Mutating a minibinder against a DUF3168 protein

Our target is a DUF3168 domain-containing protein from Sphingomonadales.

Target sequence: MLADAIFQRLSGYAGLSALVGSRIYPSRAADGAGTPYVVHSEAAPIDQVPDLDGVGDLVEVRVQVDAWAETAITARQVGDQVRAALDDFTGTVGGVAIAHVTIAGGFDDYDADVSPILYRRTTDFTVTMNV

Starting binder: SEPKYYLEFRKIMKSPKKAKEFLDKNADELTKLVEEKISKNYTEEEYDSLSLKERLEIPAEVLLELVKKEQNQ

A model of the two together, with the target as the first chain:
Amino acid sequence: MLADAIFQRLSGYAGLSALVGSRIYPSRAADGAGTPYVVHSEAAPIDQVPDLDGVGDLVEVRVQVDAWAETAITARQVGDQVRAALDDFTGTVGGVAIAHVTIAGGFDDYDADVSPILYRRTTDFTVTMNV
Amino acid sequence: SEPKYYLEFRKIMKSPKKAKEFLDKNADELTKLVEEKISKNYTEEEYDSLSLKERLEIPAEVLLELVKKEQNQ
């Protein structure tokens, strides 16, 4: 459910689609996927937050989004679009009522064991949603 | 929160389906053009010193230029 909502939000954001097209993948990229692409991963929703913000039940879920590309600049550009799409977002998408999204961290890295070398920009988000 | 150029792009495409088709078809070319523009105009440090808004506008400008080129054919 949240994974589908994250996919819908990312794929509907024109700035991201402009760079990755349809290459937005849950959990892991398809074998042979072209670059650049995005992978998004969501923690299990058993980590609940008590009702701190008033009426209704709130759940916090950690979401990691990886931007992969053949150059560091492209990975950063894709990561900036991911940040723009998700940071401080509120709304209902894919049937999920997202109350707030905050950046929880991130890093840049590369995978030298593949050819061509792939660069990654990872951004971690905390997603608060109503259930 | 989207750069102004994406709104103009959507107006030119006239439908979400056509907009998505154009983006999917041209993503590889757009990515190359964006990389070239950044490399021509900025060092990596200079690029990282831009605000997020400024960084987001670069691919939006390049996209709009590409769309207008194809419209004028």
């Amino acid at each position: 459910m949240l994974a589908d909502a994250i996919f819908q939000r990312l794929s509907g954001y024109a700035g991201l689609s402009a760079l990755v097209g349809s290459r937005i993948y849950p959990s892991r990229a398809a074998d042979g996927a072209g670059t650049p692409y995005v992978v998004h991963s969501e923690a299990a929703p058993i980590d609940q937050v008590p009702d701190l913000d008033g009426v209704g039940d709130l759940v916090e879920v950690r979401v990691q989004v990886d931007a992969w590309a053949e150059t560091a600049i492209t990975a950063r550009q894709v990561g900036d679009q991911v940040r723009a799409a998700l940071d401080d977002f509120t709304g209902t998408v894919g049937g999920v009522a997202i109350a707030h999204v905050t950046i929880a961290g991130g890093f840049d890295d590369y995978d030298a064991d593949v050819s061509p070398i792939l660069y990654r920009r990872t951004t971690d988000f905390t997603v608060t949603m109503n259930v | 929160s989207e750069p102004k150029y994406y709104l103009e792009f959507r107006k030119i495409m006239k439908s979400p389906k056509k907009a998505k088709e154009f983006l999917d078809k041209n993503a590889d070319e757009l990515t190359k053009l964006v990389e070239e523009k950044i490399s021509k105009n900025y060092t990596e440090e200079e690029y990282d010193s831009l605000s997020l808004k400024e960084r987001l506008e670069i691919p939006a400008e390049v996209l709009l230029e590409l769309v207008k080129k194809e419209q004028n054919q």

Everything we say about structures and binding comes from computed predictions, and none of it has been measured.

We begin with L30M and V34H, and the predicted effect is negative relative to the starting binder, our reference. Met30 touches the target's Ala18 just as leucine does. His34 keeps valine's contact with target Gln77, adds a hydrogen bond to it and reaches Leu19, while binder Glu2 loses its bond to the target's Ala14 backbone. Partly burying a polar ring may cost more than the new bond repays.

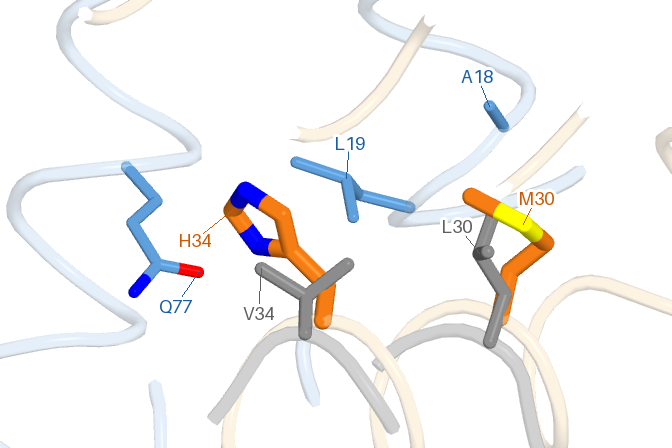
V34H and L30M near target Ala18, Leu19 and Gln77, with old side chains gray, new ones orange and target residues blue. These views use one predicted model apiece and draw its polar contacts as dashes; some don't hold up in repeat predictions, and the text doesn't count them.

Next come D48Q and L56M, with a strongly negative predicted effect. In the reference, binder Asp48 forms a salt bridge with target Arg76, and binder Leu56 rests against target Asp80, Gln81 and Ala84. Glutamine removes the charge, but this mutant cannot be placed reliably on the target, so we cannot see what fails.

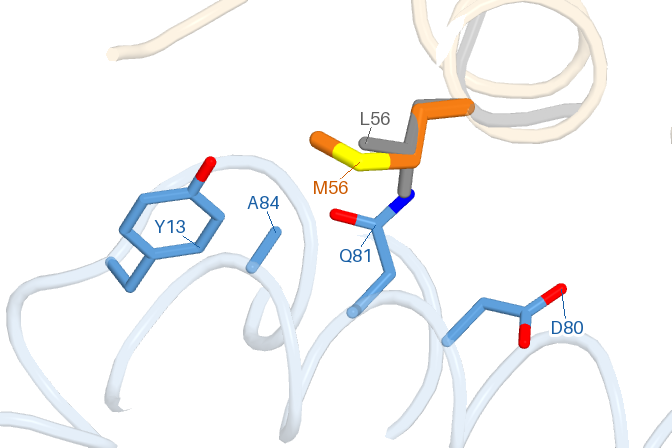
L56M beside target Tyr13, Asp80, Gln81 and Ala84.

For E2Q with L30K, the predicted effect is also strongly negative. The binder's Glu2 normally touches target Tyr13 and bonds to the Ala14 backbone, while its Leu30 covers target Ala18. The mutant's position is uncertain, though a charged lysine is plausibly a poor partner for alanine's methyl group.

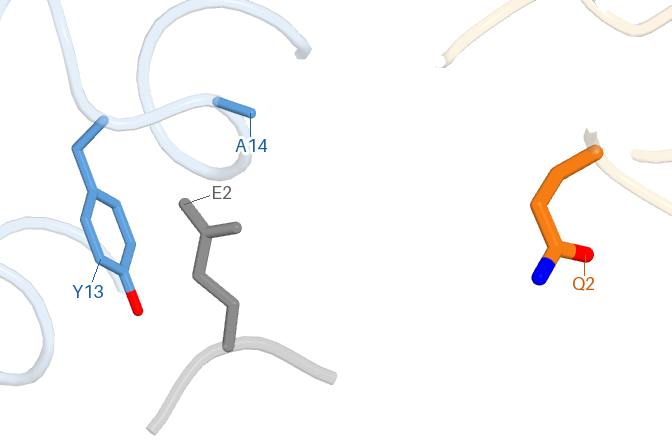
E2Q near target Tyr13 and Ala14, with the mutant laid onto the reference pose.

Pairing D24L with E35K has a large negative predicted effect. Binder Asp24 hydrogen-bonds to target Ser22, and binder Glu35 to target Thr71 and Thr74. No dependable complex emerges, but neither leucine nor lysine has a side chain that can accept those bonds, which may explain the setback.

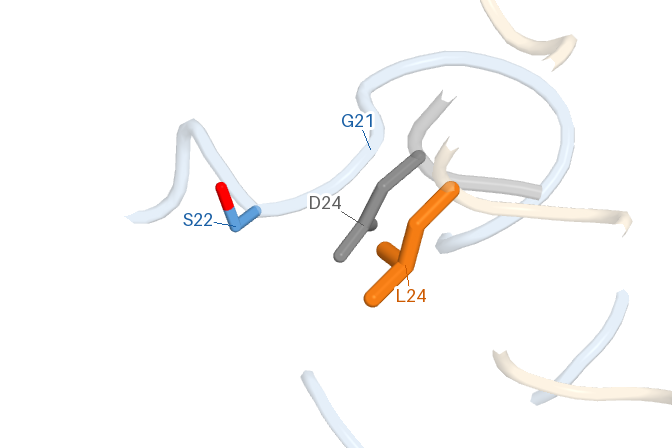
D24L beside target Gly21 and Ser22.

Now take Y6F and L56H: the predicted effect is sharply negative. Binder Tyr6, which lies against target Ala14 and Gly15, loses its hydroxyl, and a polar ring replaces the leucine near target Ala84. The model leaves the docking unresolved, so we cannot assign blame.

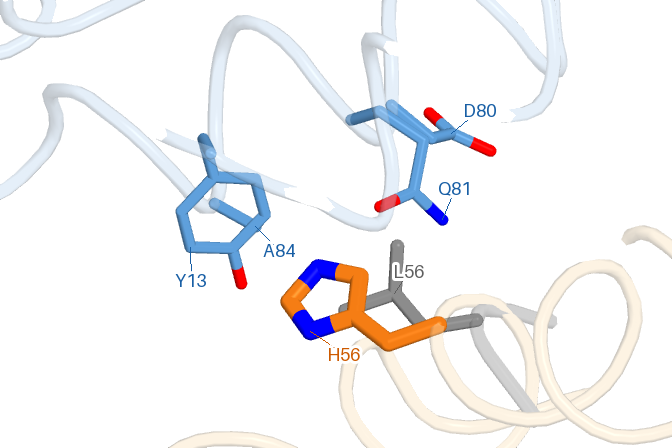
L56H beside target Tyr13, Asp80, Gln81 and Ala84.

L52I and L56F together give a strongly negative predicted effect. Both leucines face one target helix, with binder Leu52 against its Asp80 and Arg83. The replacements are hydrophobic too, so shape may be the difficulty, although again we have no trustworthy arrangement to inspect.

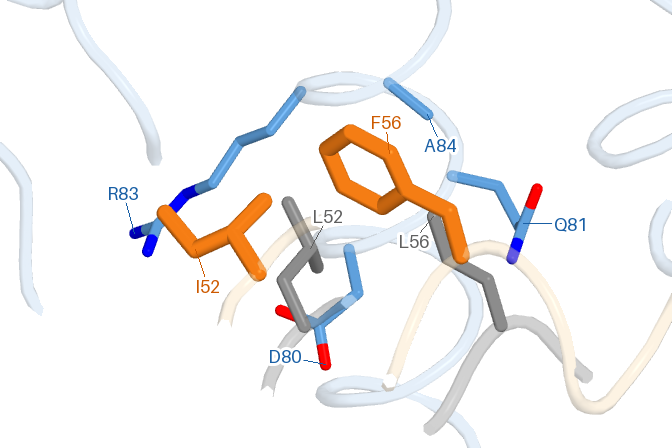
L56F and L52I near target Asp80, Gln81, Arg83 and Ala84.

With L30Y and L56Q, the predicted effect is negative. Binder Tyr30 reaches target Leu19 as well as Ala18, and binder Gln56 trades leucine's contacts for a hydrogen bond to target Tyr13. However, binder Asp24 loses its bond to target Ser22, and binder Asp28 its salt bridge to target Arg23. Perhaps the larger ring unsettles the helix carrying both aspartates.

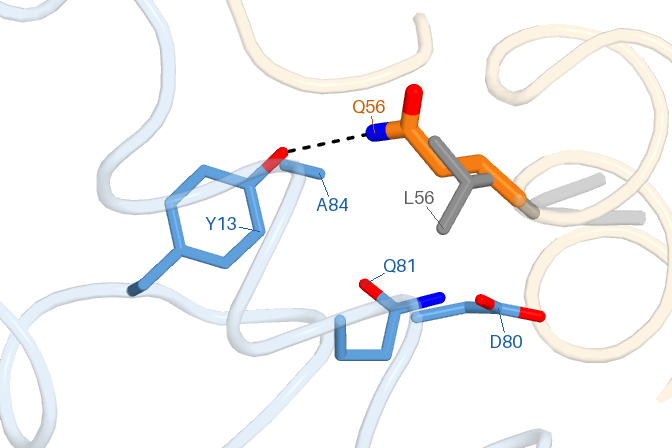
L56Q among target Tyr13, Asp80, Gln81 and Ala84.

We turn to L7E and L63A, whose predicted effect is strongly positive. Neither position touches the target consistently, before or after. Yet binder Lys20 and Asp24 now hydrogen-bond to target Ser17, and binder Pro59 meets target Leu19, although Glu2 loses its backbone bond. Replacing the leucines may let the binder's helices settle differently, but we cannot credit either mutation alone. This mutant becomes the reference, and we carry both mutations forward.

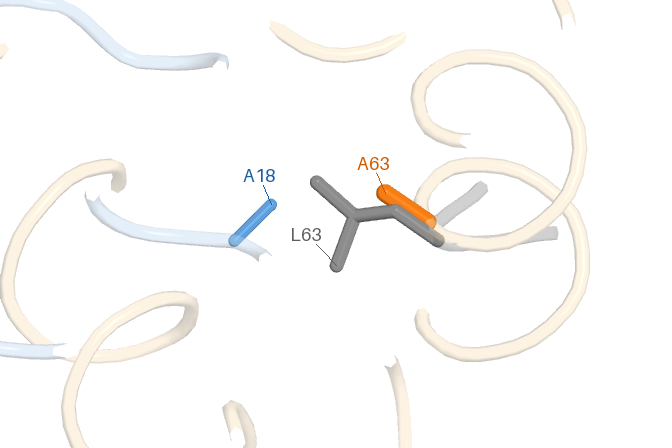
L63A shown with target Ala18.

Adding D28H and T31L has a strongly negative predicted effect. Binder His28 fails to replace the salt bridge to target Arg23. Binder Leu31 touches target Pro36 and Thr74, but lacks the hydroxyl with which threonine bonds to the target's Leu19 backbone. Both bonds to target Ser17 vanish too, suggesting that this helix depends on its polar anchors.

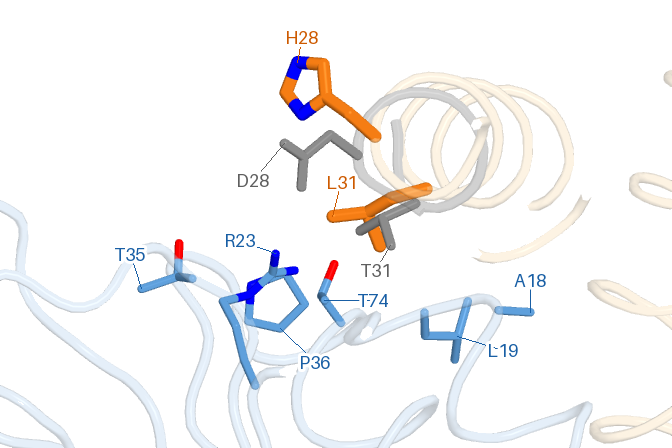
T31L and D28H near target Leu19, Arg23, Pro36 and Thr74.

For M13F with L56A, the predicted effect is heavily negative. Binder position 13 makes no lasting target contact as either residue. Binder Ala56 gives up leucine's side-chain contacts and bonds to target Gln81 through its backbone, while both bonds to target Ser17 disappear. Phenylalanine might disturb the binder's own fold, but the contacts do not separate the two mutations.

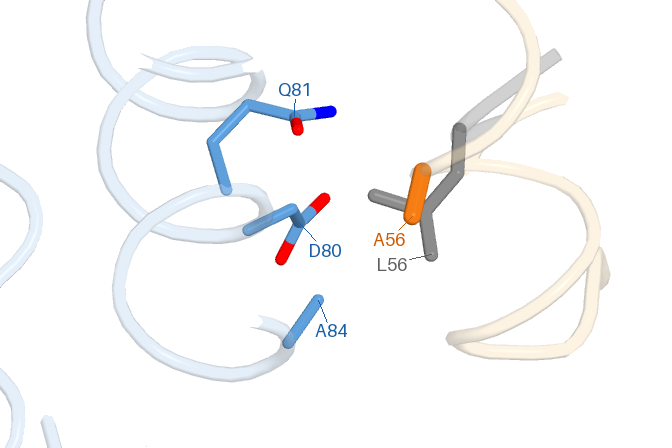
L56A beside target Asp80, Gln81 and Ala84.

The combination of D24E and A27I brings a large negative predicted effect. Binder Ala27 only grazes the target from Ser17 to Gly21, whereas isoleucine presses against Ala18 through Gly21. Meanwhile, the longer Glu24 loses aspartate's hold on target Ser17 and Gly21, and binder Lys20 loses its bonds to target Ser11 and Ser17. The extra bulk may be propping the surfaces apart.

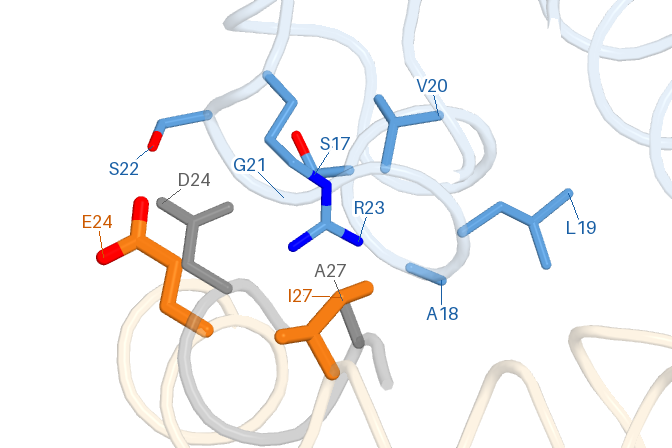
A27I and D24E along the target stretch from Ser17 to Arg23.

What about A27E with P59F? The predicted effect is strongly negative. Binder Glu27 gains a salt bridge to target Arg23, and binder Phe59 keeps proline's contact with target Leu19 while exchanging Gln77 for Gln81. The whole binder shifts, and its Lys20 and Leu23 leave target Ser17. These snug sites probably lack room for such large side chains.

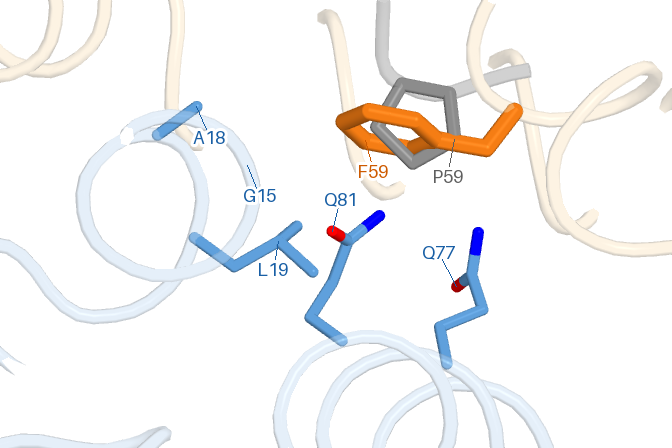
P59F near target Gly15, Ala18, Leu19, Gln77 and Gln81.

R55K and L56T come next, and their predicted effect is negative. Binder Lys55 preserves arginine's salt bridge to target Asp80, but sits near a like charge on target Arg121, where arginine has Arg83 nearby. Binder Thr56 only brushes the target, and binder Asp24 loses its bond to target Ser17. Keeping the charge pair does not, it seems, guarantee the same fit.

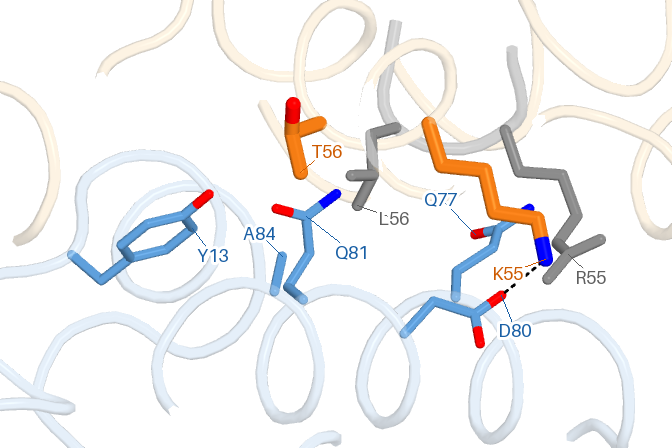
R55K and L56T near target Tyr13, Gln77, Asp80, Gln81 and Ala84.

The conservative-looking pair I38L and Y47F has a strongly negative predicted effect. Binder Leu38 retains isoleucine's contacts with target Ile73 and Gln77. Binder Phe47 touches those residues too, but without tyrosine's hydroxyl it cannot hydrogen-bond to Gln77. That loss is a plausible cause, and the more distant bonds to target Ser17 also go.

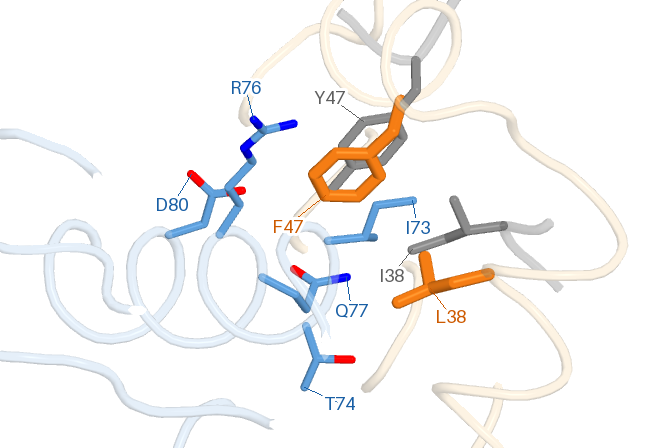
Y47F and I38L near target Ile73, Arg76, Gln77 and Asp80.

When we combine A27D and L52Q, the predicted effect is strongly negative. Binder Asp27 touches target Gly21 and forms a salt bridge with Arg23. Binder Gln52, though, abandons leucine's contacts with target Asp80 and Arg83 and merely skims Ala84. Lost hydrophobic contact could be responsible, as could crowding at position 27, where every enlargement belongs to a poorer mutant.

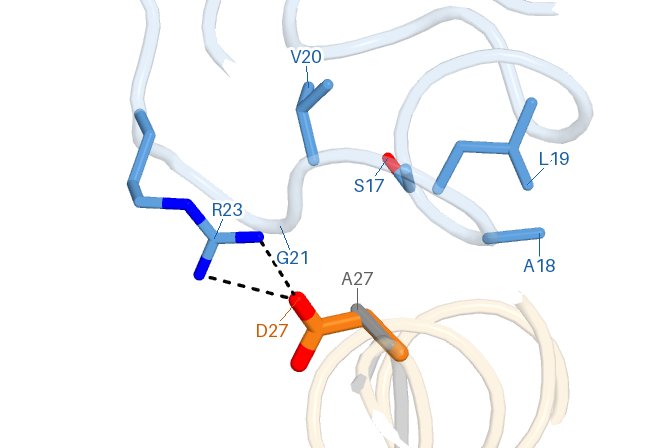
A27D beside the target's Ser17 through Gly21 and Arg23.

Now consider Y5E with L56A: the predicted effect is positive. Binder position 5 has no regular target contact either way, and binder Ala56 only lightly meets target Tyr13, Gln81 and Ala84. Binder Glu2 regains its bond to the target's Ala14 backbone, and binder Ala27 and Val34 settle against target Leu19, although the salt bridge from binder Asp48 to target Arg76 is lost. Since L56A also appears in a much poorer mutant alongside M13F, its partner evidently matters. We keep both mutations in the new reference.

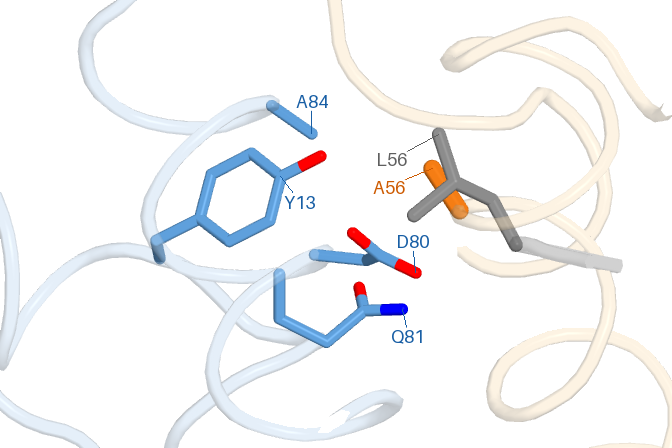
L56A near target Tyr13, Asp80, Gln81 and Ala84.

This mutant, carrying Y5E, L7E, L56A and L63A, is the best overall. It is predicted to be far better than the starting binder, and its interface is modelled with confidence.

Final binder: SEPKEYEEFRKIMKSPKKAKEFLDKNADELTKLVEEKISKNYTEEEYDSLSLKERAEIPAEVALELVKKEQNQ

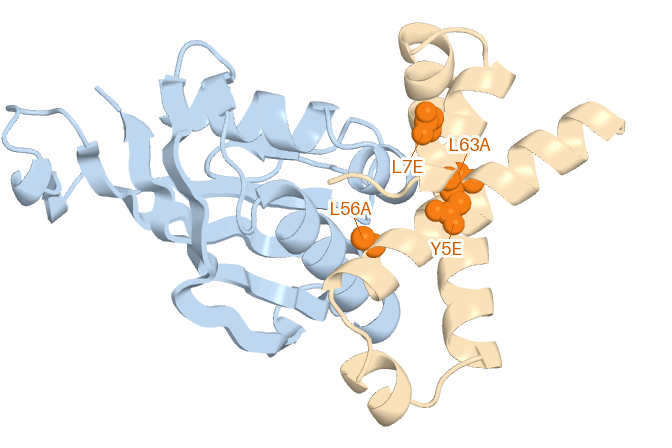
The final complex, with the target pale blue, the binder pale orange and side chains that differ from the start as orange spheres.

So what does this target want? The predictions favor a close nonpolar fit over its Ala14, Ala18 and Leu19, supplied by binder Tyr6, Leu23, Leu30 and Val34, with compact residues at 27 and 59. Around that patch they favor polar partners: binder Lys20 and Asp24 for target Ser17, an acid at 28 for Arg23, Thr31 for the Leu19 backbone, and Glu35 for Thr71 and Thr74. Along the target helix from Ile73 to Ala84, they favor Ile38 and Leu52 for nonpolar contact, Glu44 opposite Arg76, a tyrosine hydroxyl at 47 for Gln77, and Arg55 opposite Asp80. Alanine can suffice at binder position 56.

They disfavor added bulk at 27 and 59 and stripping away the polar anchors, even when a new contact appears in exchange. Both gains involve replacing large hydrophobic residues, mostly outside the contact surface, with alanine or glutamate. Because every mutant changes two positions, these preferences remain inferences about the individual residues.